Antibody Fv variants against lysozyme

The target is lysozyme, with the sequence: MDEDNEAQLVVELRVDEGVRYTPYRDTKGFLTVGAGHNLDASPLPDGWTYPLTDDLVNVLLESDLQNVFDDLDNALPWWRGMDDVRQRVICNMCFNLGLTKLLGFRNTLTAMRQGRYADAATGMLASAWASQVGARAARLANMMKNGV

The starting antibody Fv is: VH: QVQLVESGGGVVRPGRSLRLSCAASGFTIDNIEANWVRQAPGKGLEWVAYIHTFFDITYYRDSVKGRFTISRDDSKNTLYLQMNSLRTEDTAVYYCARDAEERDGDFYEPLGMDVWGLGTTVTVSS VL: DIVMTQSPLSLSVTPGEPASISCRSSQSVVKRDGSINLDWYLQKPGHSPQLLIYLASNRFSGVPDRFSGSGSGTEYTLKISRVEAEDVGVYYCMQSRVSSKTFGQGTKLEIK

Here is the predicted structure of the unmutated complex.
């Protein structure tokens, strides 16, 4: 993912996850900080204190995104062959779901790989995930369908 | 009903190769997650390799990377483990095991290894 | 690799009494999506392993309700409320948090 596309993804994830500078419980009850950083999964480095600065929130987000890119490179290497917008969509989904749950979208991911983006968008909206995240899924499905 | 049967084990010298088979019945292997797990004589369980057959994703333990390869033949409903450059520390009973899963449309959760074969024994000795 | 450390490595229990087996990981086995990829297996003497508990706390189908799993982060426990003779064998925890899956060393359960 090029730097400009990653910068746009960061903007979108900060909006989608919200930014918090002290720990809170997310909708699933997980201890969270920053832009959707799960503290139960990945504790902060030693010596960090609350409230976090915006720079430290970005450090966590960039680190979490690198894990997303590594997961997608390893499991779904064709993802980098999509256009910038659709790369951001699959990264946003992986960030939200994690790789394991993303891989449950077998028909949807097959449609993405084949460039059948309208079918992929339909599959995204037909999912239990879409019911859970509401407007986020609607926006991402529109981006998948239309490329903008 | 649902069954995995391993075969292809034997006694070989170090540096040689073996191919293990894992024949499935009662389900098809075209859309599953499966693992090879081994157990050296008198020792504990050790994970060896993983495959997601739908996406062709494979992972290997570090000590076998570059030497072992998972493959499959969907027409025979069989997974394989090709083991090259065998070492004495590869001596073990080899199990294949399928992950259980719970599906809700495209969304699913793997539930651990619910179907295990009986194992096939590999002995690597001079 | 995530190292899984079981305690105790051997356990001798009077029938009808409870047993508890702990499993500690070298780092969190909680995934970013919140799932806890920690399973428990039993290998009875002369048999293949069998799944007991998945996702830290869920009993697999057909597993008696005397078995329970609990824990969070890096510490997990398998409890047997009343040990029976058929529970003899070696118990393993396993993490699948990362692609390189690892088992604990095993805990051998015997009847006194």
């Amino acid at each position: 993912m090029d730097e400009d596309n990653e910068a746009q993804l960061v903007v979108e994830l900060r909006v989608d996850e919200g930014v918090r500078y002290t720990p809170y419980r997310d909708t699933k009850g997980f201890l969270t900080v920053g832009a959707g950083h799960n503290l139960d999964a990945s504790p902060l480095p030693d010596g960090w204190t609350y409230p976090l600065t915006d720079d430290l929130v970005n450090v966590l987000l960039e680190s979490d995104l690198q894990n997303v890119f590594d997961d997608l490179d390893n499991a779904l290497p064709w993802w980098r062959g999509m256009d910038d917008v659709r790369q951001r969509v699959i990264c946003n989904m992986c960030f939200n779901l994690g790789l394991t749950k993303l891989l449950g979208f077998r028909n949807t991911l097959t449609a993405m790989r084949q460039g059948r983006y309208a079918d992929a968008a339909t599959g995204m909206l037909a999912s239990a995930w879409a019911s859970q995240v509401g407007a986020r899924a609607a926006r991402l499905a529109n981006m998948m369908k239309n490329g903008v | 009903q649902v069954q995995l049967v391993e075969s292809g084990g034997g006694v070989v010298r170090p540096g040689r190769s073996l191919r293990l088979s894992c024949a499935a019945s009662g389900f098809t292997i075209d859309n599953i997650e499966a693992n090879w797990v081994r157990q050296a004589p008198g020792k504990g369980l050790e994970w060896v390799a993983y495959i997601h057959t739908f996406f062709d994703i494979t992972y290997y333990r570090d000590s076998v990377k570059g030497r072992f390869t998972i493959s499959r033949d969907d027409s025979k409903n069989t997974l394989y483990l090709q083991m090259n450059s065998l070492r004495t520390e590869d001596t073990a009973v080899y199990y294949c095991a399928r992950d259980a899963e719970e599906r809700d449309g495209d969304f699913y959760e793997p539930l651990g290894m619910d179907v295990w074969g009986l194992g096939t024994t590999v002995t690597v000795s001079s | 690799d995530i190292v899984m450390t079981q305690s105790p490595l051997s356990l001798s229990v009077t029938p009808g009494e409870p047993a508890s087996i702990s499993c500690r990981s070298s780092q969190s086995v909680v995934k970013r999506d919140g799932s806890i990829n920690l399973d428990w297996y039993l290998q009875k003497p002369g048999h293949s392993p069998q799944l007991l508990i998945y996702l830290a706390s869920n009993r697999f189908s057909g597993v008696p309700d005397r078995f329970s799993g609990s824990g969070s982060g890096t510490e997990y426990t398998l409890k047997i409320s009343r040990v029976e003779a058929e529970d003899v064998g070696v118990y393993y925890c396993m993490q699948s948090r990362v692609s390189s899956k690892t088992f604990g060393q095993g805990t051998k359960l015997e009847i006194k």

All structures and binding effects described here are model predictions, and none is an experimental finding.

The first candidate carries VL Asn37 to Leu (numbering is sequential along each chain, and residues not marked VH or VL are lysozyme's). The asparagine has no lasting contact with the target. The predicted hold on lysozyme is far looser. The Fv cannot be placed reliably, a result the contacts do not explain. The starting design remains the template, the best design so far and the basis of the next candidate.

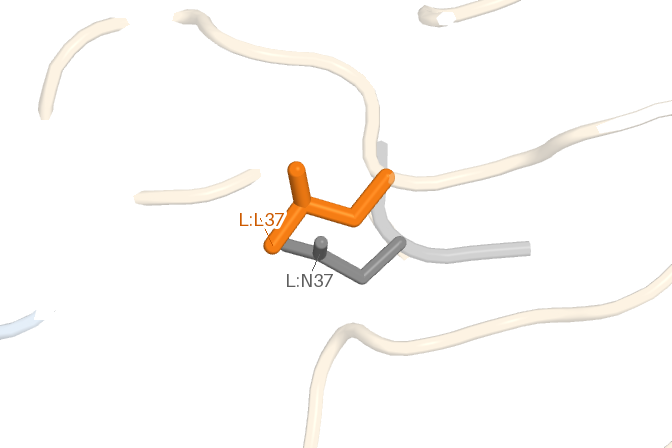
VL Asn37 to Leu, with the old side chain gray and the new one orange; lysozyme residues, blue in close-ups, are too distant to appear here. Dashes in these pictures mark polar contacts in a single prediction; a bond that most other predictions lack is treated as absent in the text.

The second candidate combines VH Phe54 to Ile, VH Glu101 to Arg and VL Asp33 to Ser. The phenylalanine rests against lysozyme Arg106, the glutamate forms a salt bridge with it, and the aspartate pairs with lysozyme Lys101. This variant is predicted to be much the weaker binder and is set aside. No dependable bound arrangement emerges. Placing a positive charge near Arg106 is a plausible cause, but the three effects cannot be separated.

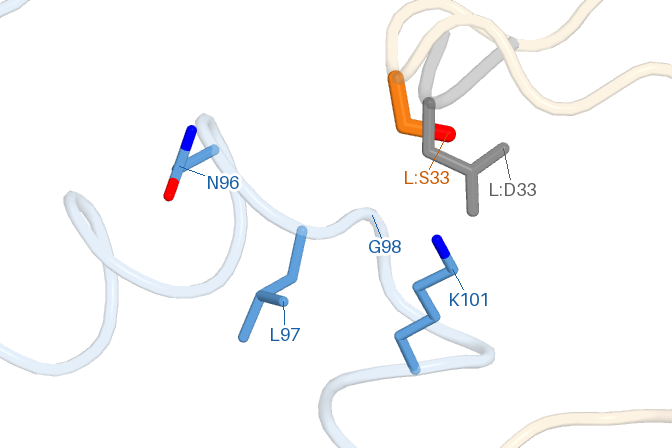
VL Asp33 to Ser, with lysozyme Asn96, Leu97, Gly98 and Lys101.

VH Asn31 to Tyr replaces a residue that lies against lysozyme Arg106 and hydrogen-bonds to it. With this mutation, the modelled complex seems more loosely bound, and the template stands. The tyrosine still touches Arg106 and bonds to the backbone of Leu103. However, Arg106 loses its salt bridge to VH Glu101 and its packing with VH Phe55, pairing instead with VH Asp30. The large ring probably disturbs the seating of the arginine.

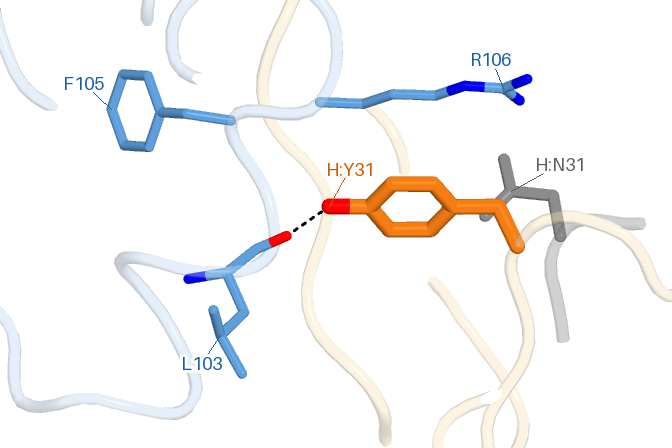
VH Asn31 to Tyr, with lysozyme Leu103, Phe105 and Arg106.

VL Ser28 to Asp alters a serine that hydrogen-bonds to the backbone of lysozyme Asp40 and touches Ala41. The computed effect is a looser hold, so the serine stays. The new carboxylate sits close to that of Asp40, and the salt bridge from VL Arg32 to Asp64 disappears. Repulsion between like charges likely outweighs the contacts gained elsewhere by VH Asp104 and VH Asp106.

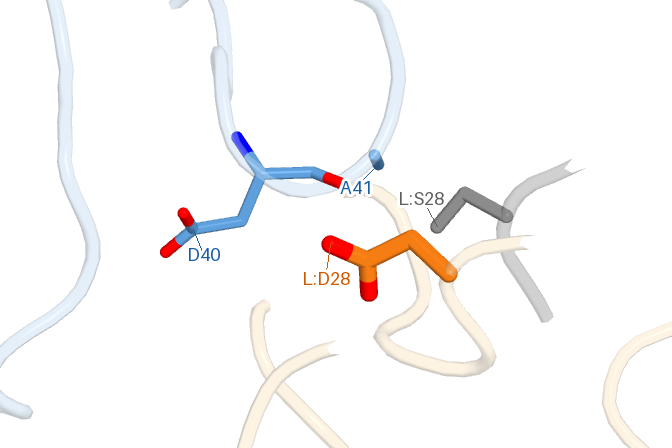
VL Ser28 to Asp, beside lysozyme Asp40 and Ala41.

The next mutation is VL Arg32 to Leu. The arginine pairs with lysozyme Asp64, lies against Phe95 and hydrogen-bonds to the backbones of Gly36 and Phe95, while its own backbone bonds to Asn38. The variant is predicted to be a far weaker binder than the template and is dropped. Its position on the target is uncertain. Leucine offers neither a charge nor side-chain hydrogen bonds, so it presumably cannot sustain this polar network.

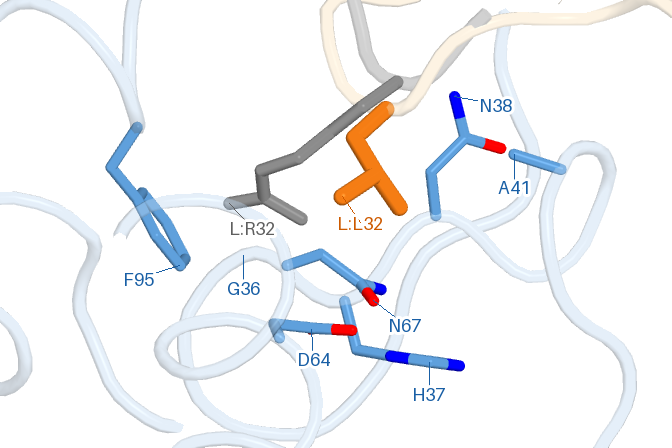
VL Arg32 to Leu, among lysozyme Gly36, Asn38, Asp64 and Phe95.

VH Asn31 to Ser shortens the asparagine that touches and bonds to lysozyme Arg106. With serine, the modelled complex seems about as tightly bound, and the template is unchanged. The hydrogen bond survives without the packing, and VH Phe107 gains contact with Ala128 and Trp129. A small polar residue appears sufficient here, perhaps because, unlike tyrosine, it leaves the other partners of Arg106 in place.

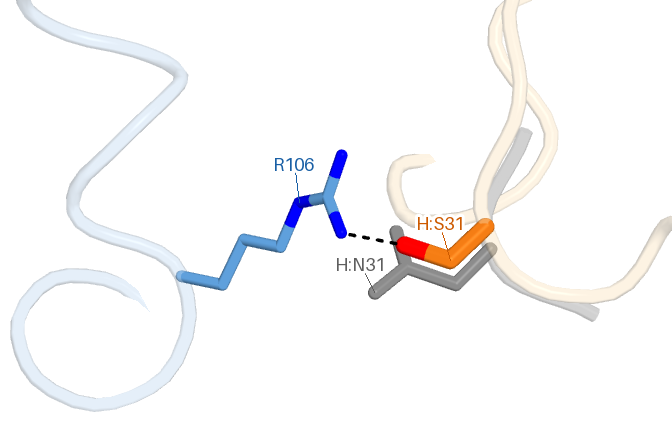
VH Asn31 to Ser, next to lysozyme Arg106.

Another candidate joins VH Glu109 to Met, VL Lys31 to Glu and VL Asp33 to Gly. In the template, the glutamate only grazes lysozyme Lys101, the lysine hydrogen-bonds to Thr100, and the aspartate forms a salt bridge with Lys101. The predicted hold is far tighter, and this candidate becomes the template.

VH Met109 now lies against Thr100 and Lys101. VL Glu31 contacts Gly98 and Thr100, with hydrogen bonds to the backbones of Leu99 and Thr100 and to the threonine side chain. VL Gly33 bonds to Lys101 through its backbone, and VH His52 meets Arg106. Exposed backbone amides at the start of a helix suit a carboxylate, which may explain the fit of VL Glu31, while methionine can cover nearby nonpolar atoms. No single mutation can be credited.

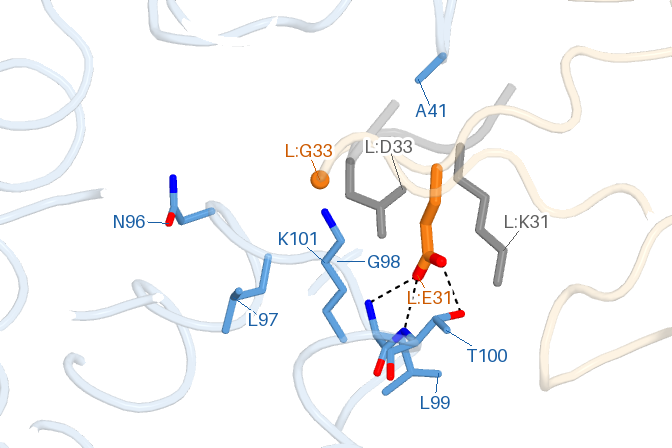
VL Lys31 to Glu and VL Asp33 to Gly, with lysozyme Gly98, Leu99, Thr100 and Lys101.

VL Asn37 to Leu is now made in this template, where the asparagine lightly brushes lysozyme Thr100. The variant is predicted to be the stronger binder and is carried forward. Leucine has equally faint contact with Thr100, and the bond from VL Gly33 to Lys101 is lost, so the contacts do not account for the gain. The same mutation is strongly unfavorable in the starting design, which suggests that its effect depends on the surrounding residues.

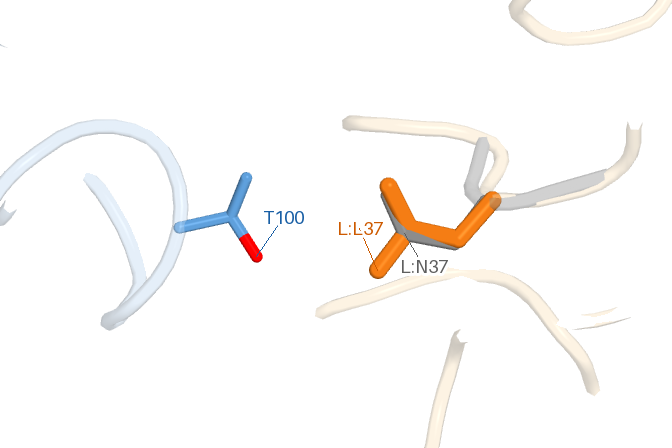
VL Asn37 to Leu, near lysozyme Thr100.

The following candidate has VH Glu101 to Asp, VH Phe107 to Gln and VL Leu37 to Met. The glutamate pairs with lysozyme Arg106, the phenylalanine covers Lys101, Gly104 and Phe105, and the leucine skims Thr100. With these mutations, the modelled complex seems more loosely bound, and none is kept. The aspartate scarcely reaches Arg106, the glutamine retains only Phe105, and the methionine settles against Thr100. Losing the salt bridge and the broad aromatic contact probably costs more than the new contacts return, though the individual shares are unknown.

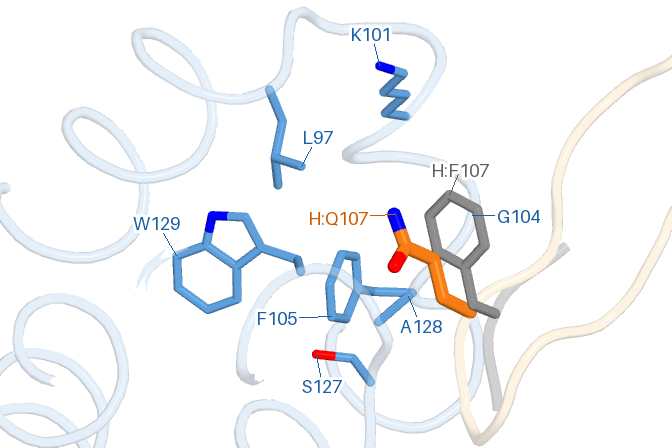
VH Phe107 to Gln, with lysozyme Lys101, Gly104, Phe105 and Trp129.

VH Asn31 to Trp, VH Phe54 to Gln and VL Arg32 to Trp come together. Both original VH residues contact lysozyme Arg106, while the VL arginine engages Asn38, Asp64 and Phe95. The computed hold is far looser, and the template stands. VH Trp31 touches Arg106 without hydrogen bonds, VH Gln54 merely grazes Arg113, and Arg106 loses contact with VH Glu33 and VH Phe55. VL Trp32 packs widely, including against Val68 and Phe95, and bonds to the backbones of Cys94 and Phe95, but cannot form the Asp64 salt bridge. VL Glu31 also ends up near the like charge of Asp71. Taken together, added bulk seems a poor substitute for matched polar partners.

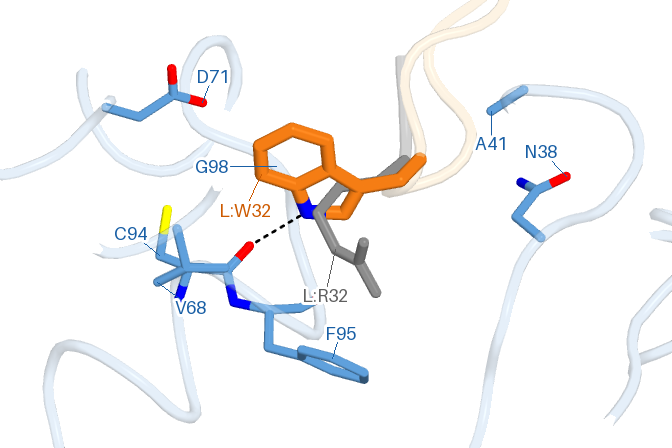
VL Arg32 to Trp, among lysozyme Asn38, Val68, Asp71, Cys94 and Phe95.

VH Asp104 to Glu lengthens a side chain in marginal contact with lysozyme Ala128. The variant is predicted to bind neither more strongly nor more weakly, and aspartate is retained. Glutamate is just as peripheral, which likely explains why the extra methylene group matters so little.

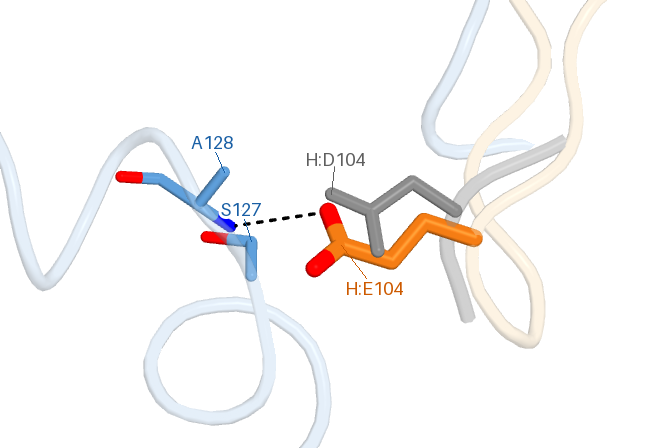
VH Asp104 to Glu, near lysozyme Ser127 and Ala128.

VL Ser35 to Leu replaces a residue that only just reaches lysozyme Lys101. With leucine, the modelled complex seems more tightly bound, and this candidate becomes the template. The new side chain rests on Thr100 and Lys101, and the backbone bond from VL Gly33 to Lys101 returns. In exchange, VH Met109 leaves Thr100 and VL Glu31 loses its bond to Leu99. The threonine methyl group and the lysine's hydrocarbon stem offer nonpolar surface, and covering it is the likely benefit.

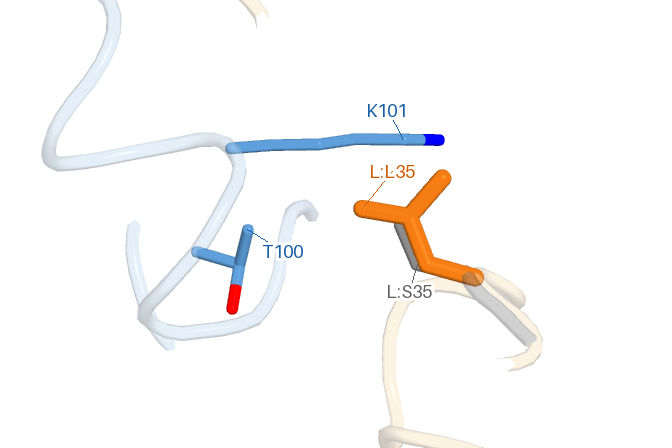
VL Ser35 to Leu, with lysozyme Thr100 and Lys101.

The next candidate carries VH Tyr108 to Phe, VL Val30 to Leu and VL Gly34 to Pro. The tyrosine lies against lysozyme Arg106 and shares a backbone hydrogen bond with Gly104, the valine touches Asp40 and Ala41, and the glycine brushes Phe30 and Asn38. The predicted hold is looser, so the template is kept. VH Phe108 preserves the tyrosine's contacts, VL Leu30 adds lysozyme Phe30, and VL Pro34 meets Lys28 and Phe30. VL Arg32, however, loses its salt bridge to Asp64. A bulkier, stiffer loop may shift that arginine, although no mutation is tested alone.

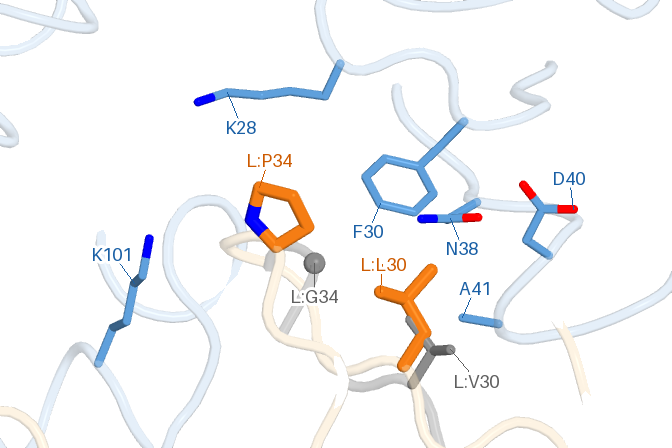
VL Val30 to Leu and VL Gly34 to Pro, with lysozyme Lys28, Phe30, Asp40 and Ala41.

VH Asp104 to Trp, VH Tyr108 to Asp and VL Gly34 to Leu are also tried jointly. The original aspartate skims lysozyme Ala128, the tyrosine engages Gly104 and Arg106, and the glycine grazes Phe30 and Asn38. This variant is predicted to be much the weaker binder and is discarded. The tryptophan finds no stable partner, and the leucine touches Lys28 and Phe30. VH Asp108 forms a salt bridge with Arg106 but lacks the backbone bond to Gly104. Arg106 also loses its links to VH Glu33 and the VH Asn31 backbone, and Asn107 its bond to VH Asp106. The new charge pair may thus come at the expense of an existing network, though the other mutations could contribute.

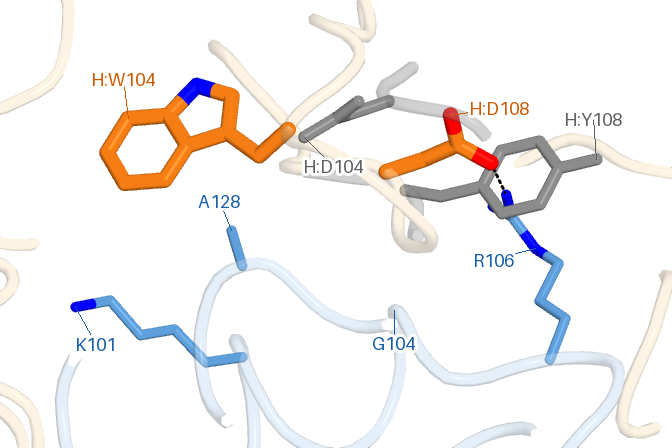
VH Tyr108 to Asp and VH Asp104 to Trp, with lysozyme Lys101, Gly104, Arg106 and Ala128.

VH Ile32 to Val trims a residue with no persistent contact with lysozyme. With valine, the modelled complex seems about as tightly bound, and isoleucine stays. Valine does not engage the target either, so this conservative mutation probably leaves the interface undisturbed.

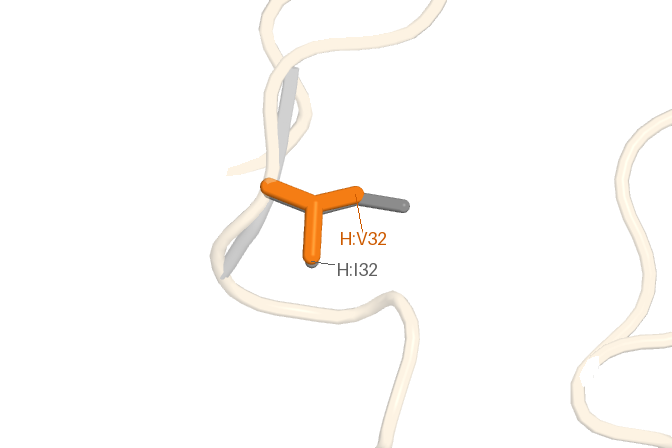
VH Ile32 to Val, with no lysozyme residue near enough to be drawn.

The best design overall carries VH Glu109 to Met, VL Lys31 to Glu, VL Asp33 to Gly, VL Ser35 to Leu and VL Asn37 to Leu, and is predicted to bind far more tightly than the starting Fv.

Its sequence is: VH: QVQLVESGGGVVRPGRSLRLSCAASGFTIDNIEANWVRQAPGKGLEWVAYIHTFFDITYYRDSVKGRFTISRDDSKNTLYLQMNSLRTEDTAVYYCARDAEERDGDFYMPLGMDVWGLGTTVTVSS VL: DIVMTQSPLSLSVTPGEPASISCRSSQSVVERGGLILLDWYLQKPGHSPQLLIYLASNRFSGVPDRFSGSGSGTEYTLKISRVEAEDVGVYYCMQSRVSSKTFGQGTKLEIK

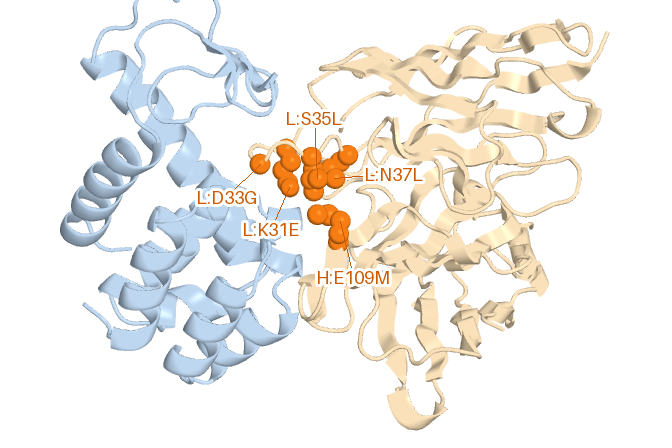
The whole final complex, with lysozyme pale blue, the Fv pale orange and the side chains that differ from the start as orange spheres.

The predictions favor a binder that serves three parts of lysozyme. Around Arg106, they favor the acids VH Glu33 and VH Glu101, aromatic rings at VH positions 54, 55 and 108, and a small hydrogen-bonding residue at VH position 31, with VH Phe107 covering neighboring Gly104 and Phe105. From Gly98 to Lys101, they favor the combination of VL Glu31, VL Gly33 and VH Met109, with nonpolar cover from VL Leu35; VL Leu37 helps only in the template that already has that combination. At Asp64 and Phe95, they favor the charge and hydrogen bonds of VL Arg32.

They disfavor an acid at VL position 28 beside lysozyme Asp40, a large ring at VH position 31, a hydrophobic replacement for VL Arg32, and combinations that gain contacts while breaking the existing salt bridges to Arg106 or Asp64.